# Designing a nanobody against HPr: lecture notes

The target is phosphocarrier protein HPr from Chlamydiales.

Target sequence: MKKFSFAVTVTSPQGLHTRPATFIVKLLKGFSSTVTFTFNGETVNAKSVMNILLLAADQNSKIEVTVEGSDADLLKESLIKVFEQGFMERCNGG

Starting nanobody, numbered sequentially along the chain: QVQLVESGGGLVQAGGSLRLSCAVSGRTSSIKLIGWFRQAPGKEREFVATIPWRIPYALYADSVKGRFTISRDTAKNMVFLQMNSLKIEDTALYYCAVAVRVRDGDPYSEGFYDYWGQGTQVTVSS

Structure prediction before any mutation:
Amino acid sequence: MKKFSFAVTVTSPQGLHTRPATFIVKLLKGFSSTVTFTFNGETVNAKSVMNILLLAADQNSKIEVTVEGSDADLLKESLIKVFEQGFMERCNGG
Amino acid sequence: QVQLVESGGGLVQAGGSLRLSCAVSGRTSSIKLIGWFRQAPGKEREFVATIPWRIPYALYADSVKGRFTISRDTAKNMVFLQMNSLKIEDTALYYCAVAVRVRDGDPYSEGFYDYWGQGTQVTVSS
């Protein structure tokens, strides 16, 4: 079982609001690894939309992601891509 | 350190409406999440609805979706549960609850919440 941490940056102009939070949870539920987000000293289960929203992470927030499980490397790769691509915000970012 | 007082319960006929209120006092600046739970006789307390104090994103139990609406007035430190189209199975003691910290856990679970009111009884008759 691998366990490690890495950082992602929120690029969405409105932060981790309902749409990106829902997208993240949908993605993460496809993995067996446990995953938490830490921001401003608060750590939450990232497989819960409410928990992500309670972080109140705005644009440019740096989030520490901790993953543990057999598919943790694949989870990391997928999650980094989603954060780098702005949560598929082509509809919002034009 | 946070006190909760529910009100607005009572006897109502099936199909009717009722609005519950929850007055919140004490260290209200620490509130992260507020919710409503209910407990029918002989049953475990169950989740009804929750909303973050500062974010307009409410979650509801499937059994109440479309019928109940949670809201809050942060300036007045009040929380509300509007209950429409009431059914006999909605009969329960209704509790207001708050979480003052984000923790590892499920906000549908009562263990996520730190402070509880004493409850207000809702009785739905045919």

Nothing below was measured: structures, contacts and binding outcomes alike are computed predictions.

## 1. Design 1: T50->M + I55->L + Y57->F

With T50->M + I55->L + Y57->F, the association of this binder with the target was predicted to deteriorate, so the starting design remained the running best. All three positions are in CDR2. In the starting design, I55 rested against L53 of the target, Y57 covered target residues T18, V49, M50 and L53, and T50 only grazed M50. The variant gave no reliable predicted pose, so its new contacts cannot be read. Y57->F removes a polar hydroxyl and the other two mutations reshape nonpolar surface, but the trial does not show which one mattered.

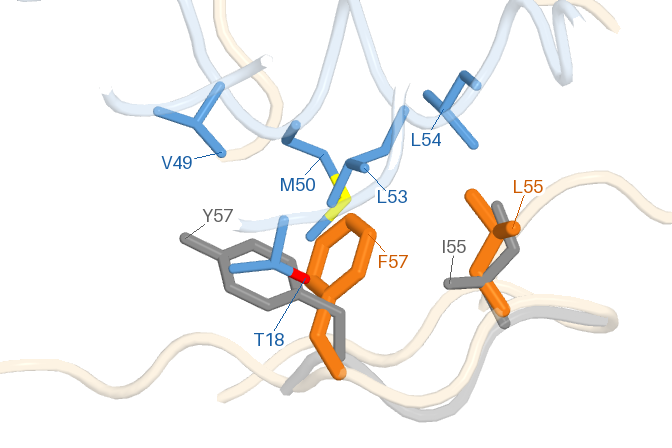
Close-up of Y57->F and I55->L, laid onto the earlier design's pose, with the old side chains in gray, the new ones in orange and target residues T18, V49, M50, L53 and L54 in blue. In every panel, a dashed line is a polar contact in that particular model; only those that persist from model to model count as bonds in the text.

## 2. Design 2: L33->Y + L59->I + R103->K

For L33->Y + L59->I + R103->K, the predicted outcome was a loss of affinity, and the running best did not change. L33, in CDR1, had been in contact with M50 and L54 on the target's helix. L59, in CDR2, also touched M50, and R103, in CDR3, came only lightly near T43. The model could not place this variant with confidence. Tyrosine is bulkier and more polar than leucine, so L33->Y may have fitted poorly between two nonpolar side chains, though the three mutations were not separated here.

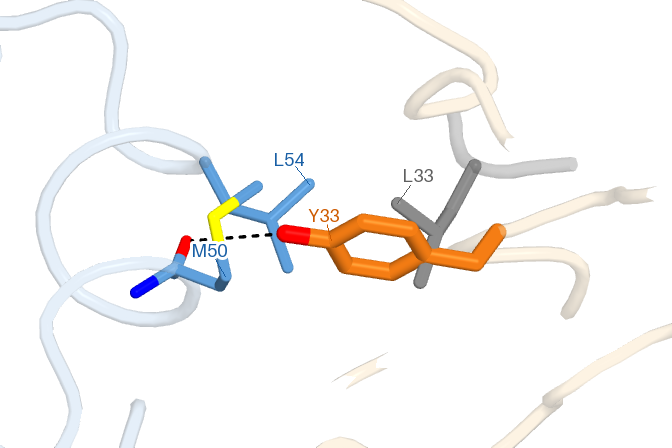
Close-up of L33->Y beside target residues M50 and L54.

## 3. Design 3: K32->W + L33->N + V102->I

Predicted binding by the K32->W + L33->N + V102->I variant trailed that of the running best, which stayed in place. K32, in CDR1, had formed a salt bridge with the target's E42. Its neighbor L33 sat on M50 and L54, and V102, in CDR3, touched E42, V44 and L54. No trustworthy pose came back for the variant. Two of the mutations work against the old chemistry: tryptophan has no charge to offer E42, and asparagine is polar where leucine met nonpolar side chains. Either could have contributed to the predicted loss, and so could V102->I.

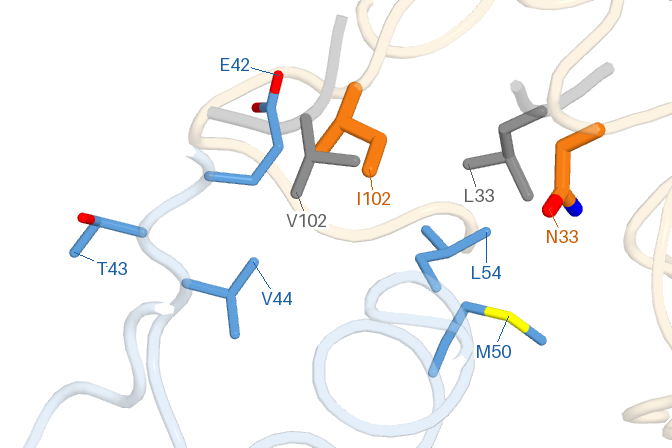
Close-up of V102->I and L33->N, with target residues E42, T43, V44, M50 and L54.

## 4. Design 4: Y57->R + V102->W + G105->V

With Y57->R + V102->W + G105->V, association with the target was predicted to weaken, and the mutations were dropped. Y57 had covered T18, V49, M50 and L53 from CDR2. In CDR3, V102 had touched E42, V44 and L54, while G105 used its backbone to hydrogen-bond to the target's N51. The predicted pose of the variant was too uncertain to show what replaced these contacts. Arginine brings a charge to a largely nonpolar patch, and the other two mutations add bulk. Any of the three might account for the result.

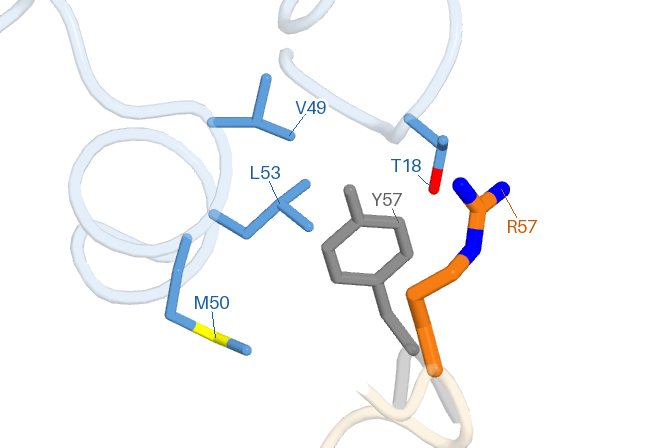
Close-up of Y57->R, laid onto the earlier design's pose, with target residues T18, V49, M50 and L53.

## 5. Design 5: K32->N + I55->V + F112->M

For K32->N + I55->V + F112->M, the prediction was again a loss of affinity, and the running best was kept. The mutations touch all three loops. K32 had paired with E42, I55 had rested on L53, and F112, in CDR3, had lain against L54. Without a dependable pose, the new contacts are unknown. Asparagine is neutral, so the salt bridge to E42 could not form, which is a plausible part of the loss. The smaller valine and the non-aromatic methionine may have added to it.

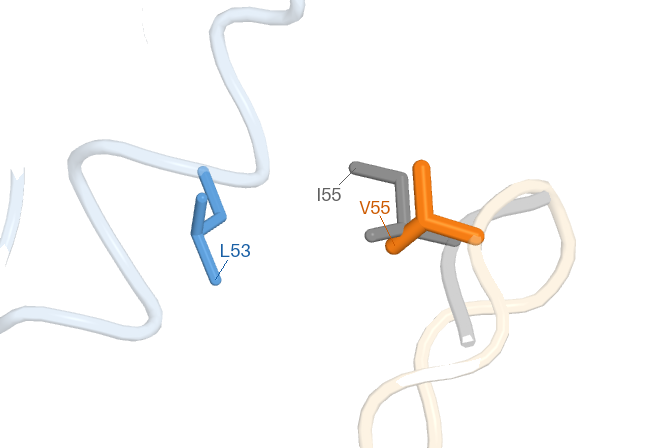
Close-up of I55->V, laid onto the earlier design's pose, with target residue L53.

## 6. Design 6: I55->A

Predicted binding by the I55->A variant fell short of the running best, so isoleucine stayed. This single mutation isolates one position in CDR2. I55 had been in contact with the target's L53, and the alanine variant had no confidently predicted pose. Alanine keeps the nonpolar character but loses most of the side chain's size, so the likely reason is that too little was left to fill the space beside L53.

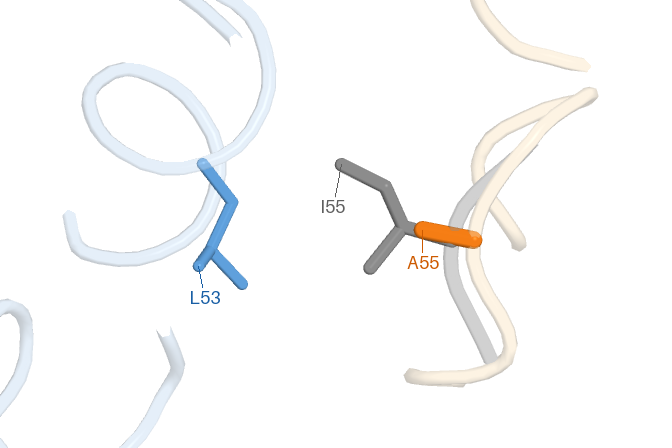
Close-up of I55->A, laid onto the earlier design's pose, with target residue L53.

## 7. Design 7: R103->K

With R103->K, the association of this binder with the target was predicted to hold about level. The mutation was not carried forward. R103, in CDR3, had come only lightly near the target's T43, and K103 did the same. Both side chains are long and positively charged, which fits the lack of change. The result also sheds light on Design 2, which contained this mutation: its predicted loss more likely came from L33->Y, L59->I or the combination.

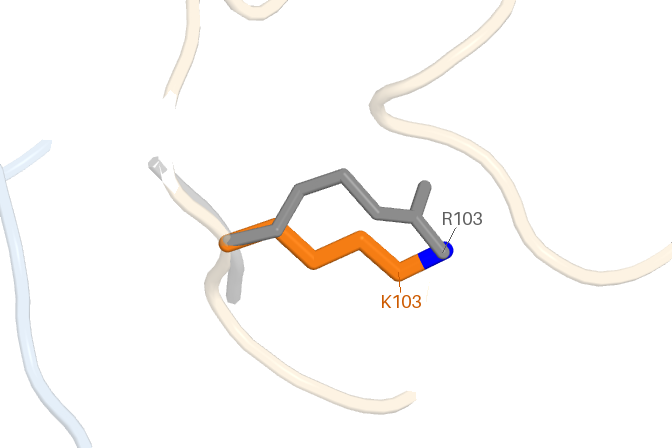
Close-up of R103->K, where no target residue is close enough to be drawn.

## 8. Design 8: V102->A

For V102->A, the predicted outcome was a gain of affinity, and this variant became the running best. V102, in CDR3, had touched E42, V44 and L54. A102 kept E42 and L54, and its backbone gained a hydrogen bond to E42. Other binder residues changed too: the K32 side chain now hydrogen-bonded to the backbone of the target's L54, while D104 formed a backbone-to-backbone hydrogen bond with T43 and touched V44. The smaller side chain may have let the binder sit closer at this point, allowing those polar contacts to form.

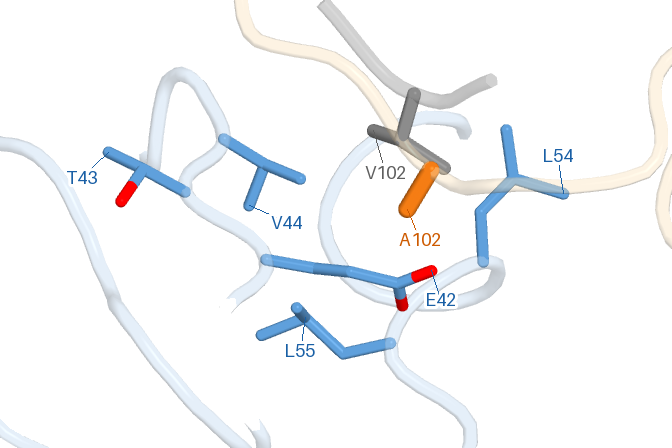
Close-up of V102->A, with target residues E42, T43, V44, L54 and L55.

## 9. Design 9: R101->F

Predicted binding by the R101->F variant trailed that of the running best, and arginine was retained. R101, at the start of the CDR3 contact region, made only slight contact with the target's E42. The phenylalanine variant gave no pose firm enough to interpret. Arginine is positive and E42 is negative, so losing a favorable charge nearby is a reasonable explanation, although the light contact makes it a tentative one.

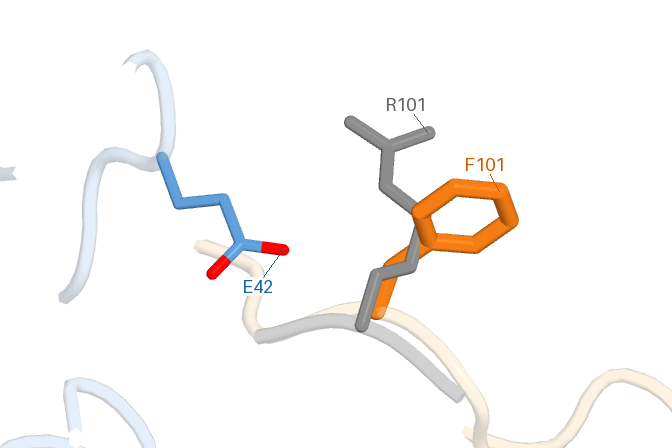
Close-up of R101->F, with target residue E42.

## 10. Design 10: R101->Y

With R101->Y, association with the target was predicted to deteriorate, and the running best stood. Here the pose was readable. Y101 still made only slight contact with E42, much as R101 had, and the binder's D104 picked up a contact with N45. The listed contacts therefore do not explain the loss. Like phenylalanine, tyrosine lacks arginine's positive charge, so the charge argument fits both mutations, but it remains an inference.

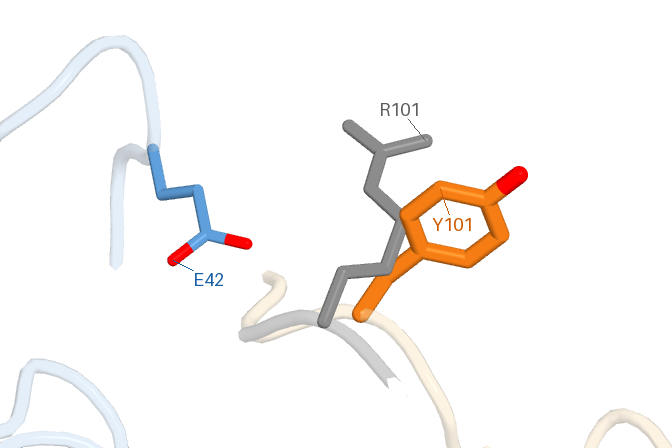
Close-up of R101->Y, with target residue E42.

## 11. Design 11: P52->S

For P52->S, the prediction was a gain of affinity, and the mutation was carried forward. Position 52, in CDR2, touched the target's M50 both as proline and as serine, so the direct contact hardly changed. The differences lay elsewhere on the binder. R54 now reached A56 and formed a salt bridge with D58, and K32 added a contact with L54. The new pairing of opposite charges between R54 and D58 is the likeliest source of the gain. Why serine at position 52 should favor it is not clear from the contacts.

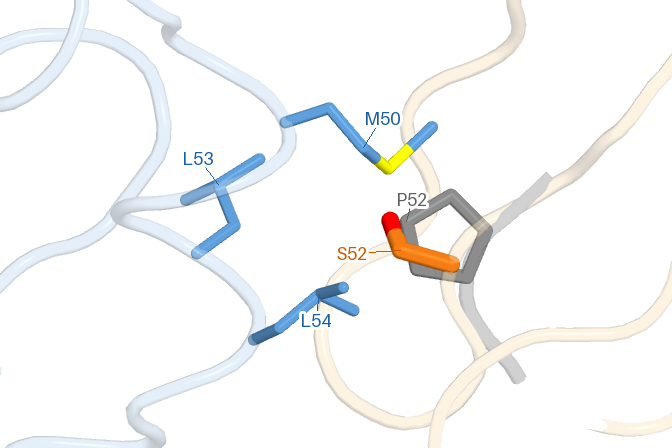
Close-up of P52->S, with target residues M50, L53 and L54.

## 12. Design 12: K32->V + P56->G + A102->Y

Predicted binding by the K32->V + P56->G + A102->Y variant fell far below that of the running best, which was retained. K32 had been doing three jobs: a salt bridge with E42, a side-chain hydrogen bond to the backbone of L54, and contact with L54 itself. A102 had touched E42 and L54, with its backbone hydrogen-bonded to E42. P56, in CDR2, had no steady contact with the target. The variant's pose could not be trusted. Valine can supply neither the charge nor the hydrogen bond of lysine, and tyrosine is much larger than alanine; both probably hurt, but their shares cannot be separated.

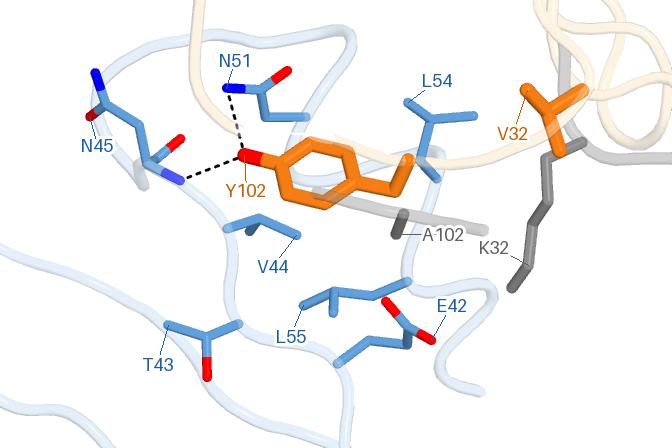
Close-up of A102->Y and K32->V, with target residues E42, T43, V44, N45, N51, L54 and L55.

## 13. Design 13: D104->N

With D104->N, the association was predicted to hold about level, and aspartate was kept. D104, in CDR3, had a backbone-to-backbone hydrogen bond with T43, a contact with V44, and a side-chain hydrogen bond to the backbone of N45. N104 reproduced all three. Asparagine is close to aspartate in size and still polar but carries no charge, which suggests that the negative charge itself contributes little here.

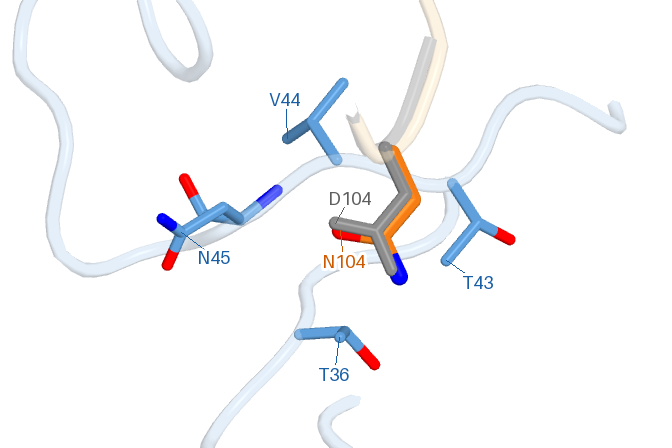
Close-up of D104->N, with target residues T36, T43, V44 and N45.

## 14. Design 14: F112->Y

For F112->Y, the predicted outcome was no real change in affinity, and the running best kept its phenylalanine. F112, in CDR3, had rested on the target's L54. Y112 did the same and added a hydrogen bond to N51, while D104 lost its contact with V44. Tyrosine keeps the aromatic ring and adds a polar group. The new hydrogen bond and the lost contact may roughly have cancelled out.

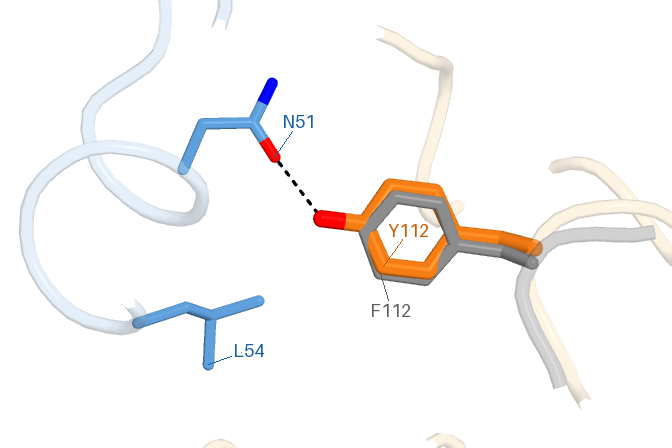
Close-up of F112->Y, with target residues N51 and L54.

## 15. Design 15: D104->F

Predicted binding by the D104->F variant resembled that of the running best, so the mutation was not adopted. F104 kept the backbone-to-backbone hydrogen bond with T43. It gave up the side-chain hydrogen bond to N45's backbone and the contact with V44, and instead lay against T36 and N45. A large aromatic side chain thus traded polar contact for surface contact at little predicted cost. The hydrogen bond that survived belongs to the backbone, which may be why this position tolerated such different side chains.

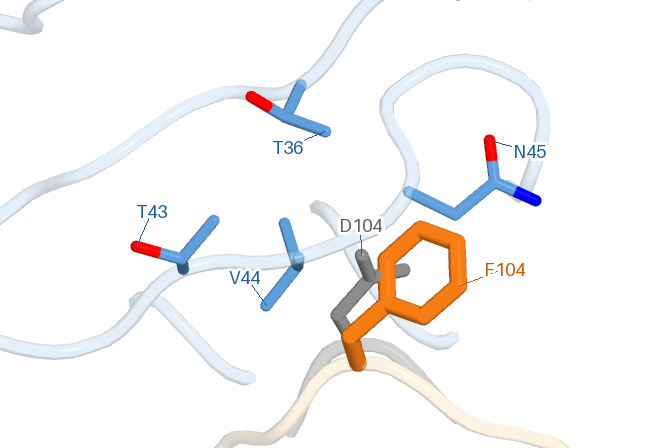
Close-up of D104->F, with target residues T36, T43, V44 and N45.

## 16. Design 16: I55->F + L59->V + R103->H

With I55->F + L59->V + R103->H, association with the target was predicted to improve, and all three mutations entered the running best. In the previous running best, I55 had been touching the target's H17. F55 kept H17 and also reached L53. H103 gained a backbone hydrogen bond to N51, where R103 had made only light contacts. On the other side of the ledger, V59 barely met M50, and S52 lost its contact with that residue. The larger aromatic ring at position 55 is a plausible contributor, but the three mutations were tested only together.

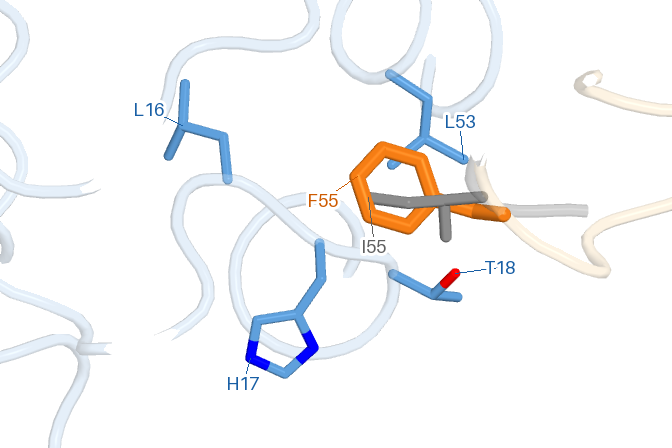
Close-up of I55->F, with target residues L16, H17, T18 and L53.

## 17. Design 17: K32->D

For K32->D, the prediction was a large loss of affinity, and lysine stayed. K32 had held a salt bridge with E42 and a side-chain hydrogen bond to the backbone of L54. The aspartate variant had no pose the model could support. The mutation reverses the charge, setting a negative side chain opposite the negative E42, so repulsion in place of attraction is the natural explanation.

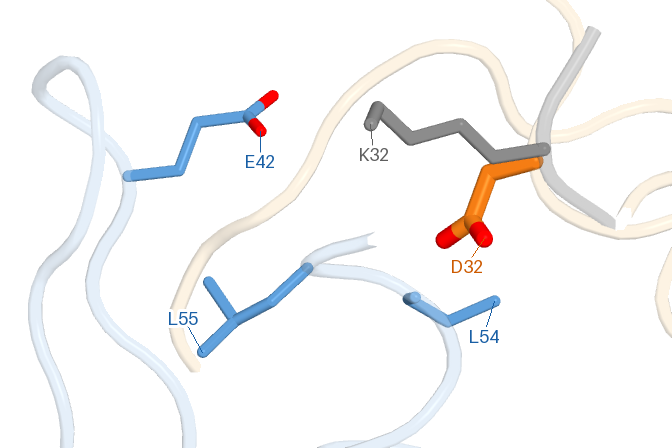
Close-up of K32->D, laid onto the earlier design's pose, with target residues E42, L54 and L55.

## 18. Design 18: F55->L

Predicted binding by the F55->L variant was far weaker than that of the running best, and phenylalanine was kept. F55 had touched both H17 and L53, and no confident pose was found for the leucine version. Leucine is nonpolar too, but it is smaller and has no aromatic ring. This single mutation suggests that, in this background, a nonpolar side chain alone is not enough at position 55.

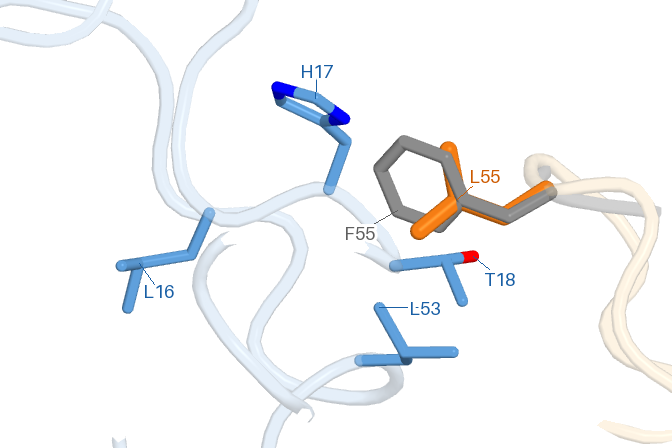
Close-up of F55->L, laid onto the earlier design's pose, with target residues L16, H17, T18 and L53.

## 19. Design 19: G105->L

With G105->L, the association was predicted to deteriorate sharply, and the mutation was rejected. G105 had used its backbone to hydrogen-bond to the target's N51. L105 made no steady contact with the target at all. The damage spread to its neighbors: H103 lost its own backbone hydrogen bond to N51, and D104 lost its contacts with V44 and N45. S52 regained M50, which evidently did not compensate. Glycine has no side chain, so the bulk of leucine probably pushed this stretch of CDR3 away from the target.

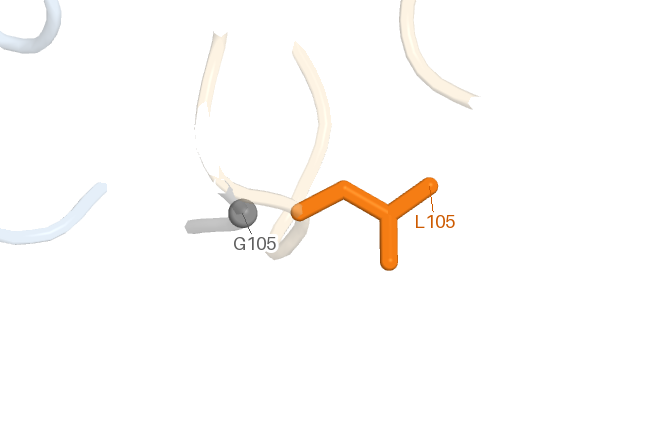
Close-up of G105->L, where no target residue is close enough to be drawn.

## The best design

The overall best was Design 16, predicted to bind far better than the starting nanobody. It carries P52->S, I55->F, L59->V, V102->A and R103->H.

Final sequence: QVQLVESGGGLVQAGGSLRLSCAVSGRTSSIKLIGWFRQAPGKEREFVATISWRFPYAVYADSVKGRFTISRDTAKNMVFLQMNSLKIEDTALYYCAVAVRAHDGDPYSEGFYDYWGQGTQVTVSS

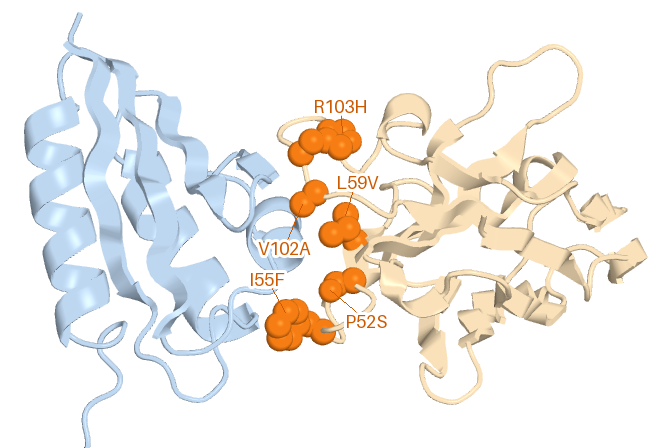
The whole final complex, with the target in pale blue, the binder in pale orange and the side chains that differ from the start as orange spheres.

## What this target wants from a binder

The predictions favor a positive side chain facing the target's E42. Lysine at position 32 fills that role, and reversing its charge alone was very costly. Arginine at 101 also seems worth keeping, since both aromatic replacements lost, though its contact is slight. R54, paired with D58, was never varied.

Around H17 and L53, the predictions favor a large aromatic side chain at position 55. Leucine in place of phenylalanine was a severe loss, as alanine had been a loss in place of the original isoleucine. L33 and Y57 cover the nonpolar helix surface around M50 and L54. Every change to them came within a losing group, so keeping them is prudent rather than proven. An aromatic at 112 suits L54, with phenylalanine and tyrosine about equal.

Along the strand from E42 to N45, and at neighboring N51, CDR3 works largely through its backbone, and small residues suit it. Alanine at 102 beat valine on its own, while larger residues there appeared only in losing groups. Glycine at 105 should stay: leucine alone was very damaging. Position 104 is forgiving, since asparagine and phenylalanine both matched aspartate.

Serine at 52 helped on its own. Valine at 59 and histidine at 103 arrived alongside F55, so their individual value is unknown. What to avoid, then, is a negative charge at 32, bulk at 105 and, more tentatively, at 102, and a small or non-aromatic side chain at 55 in the final background.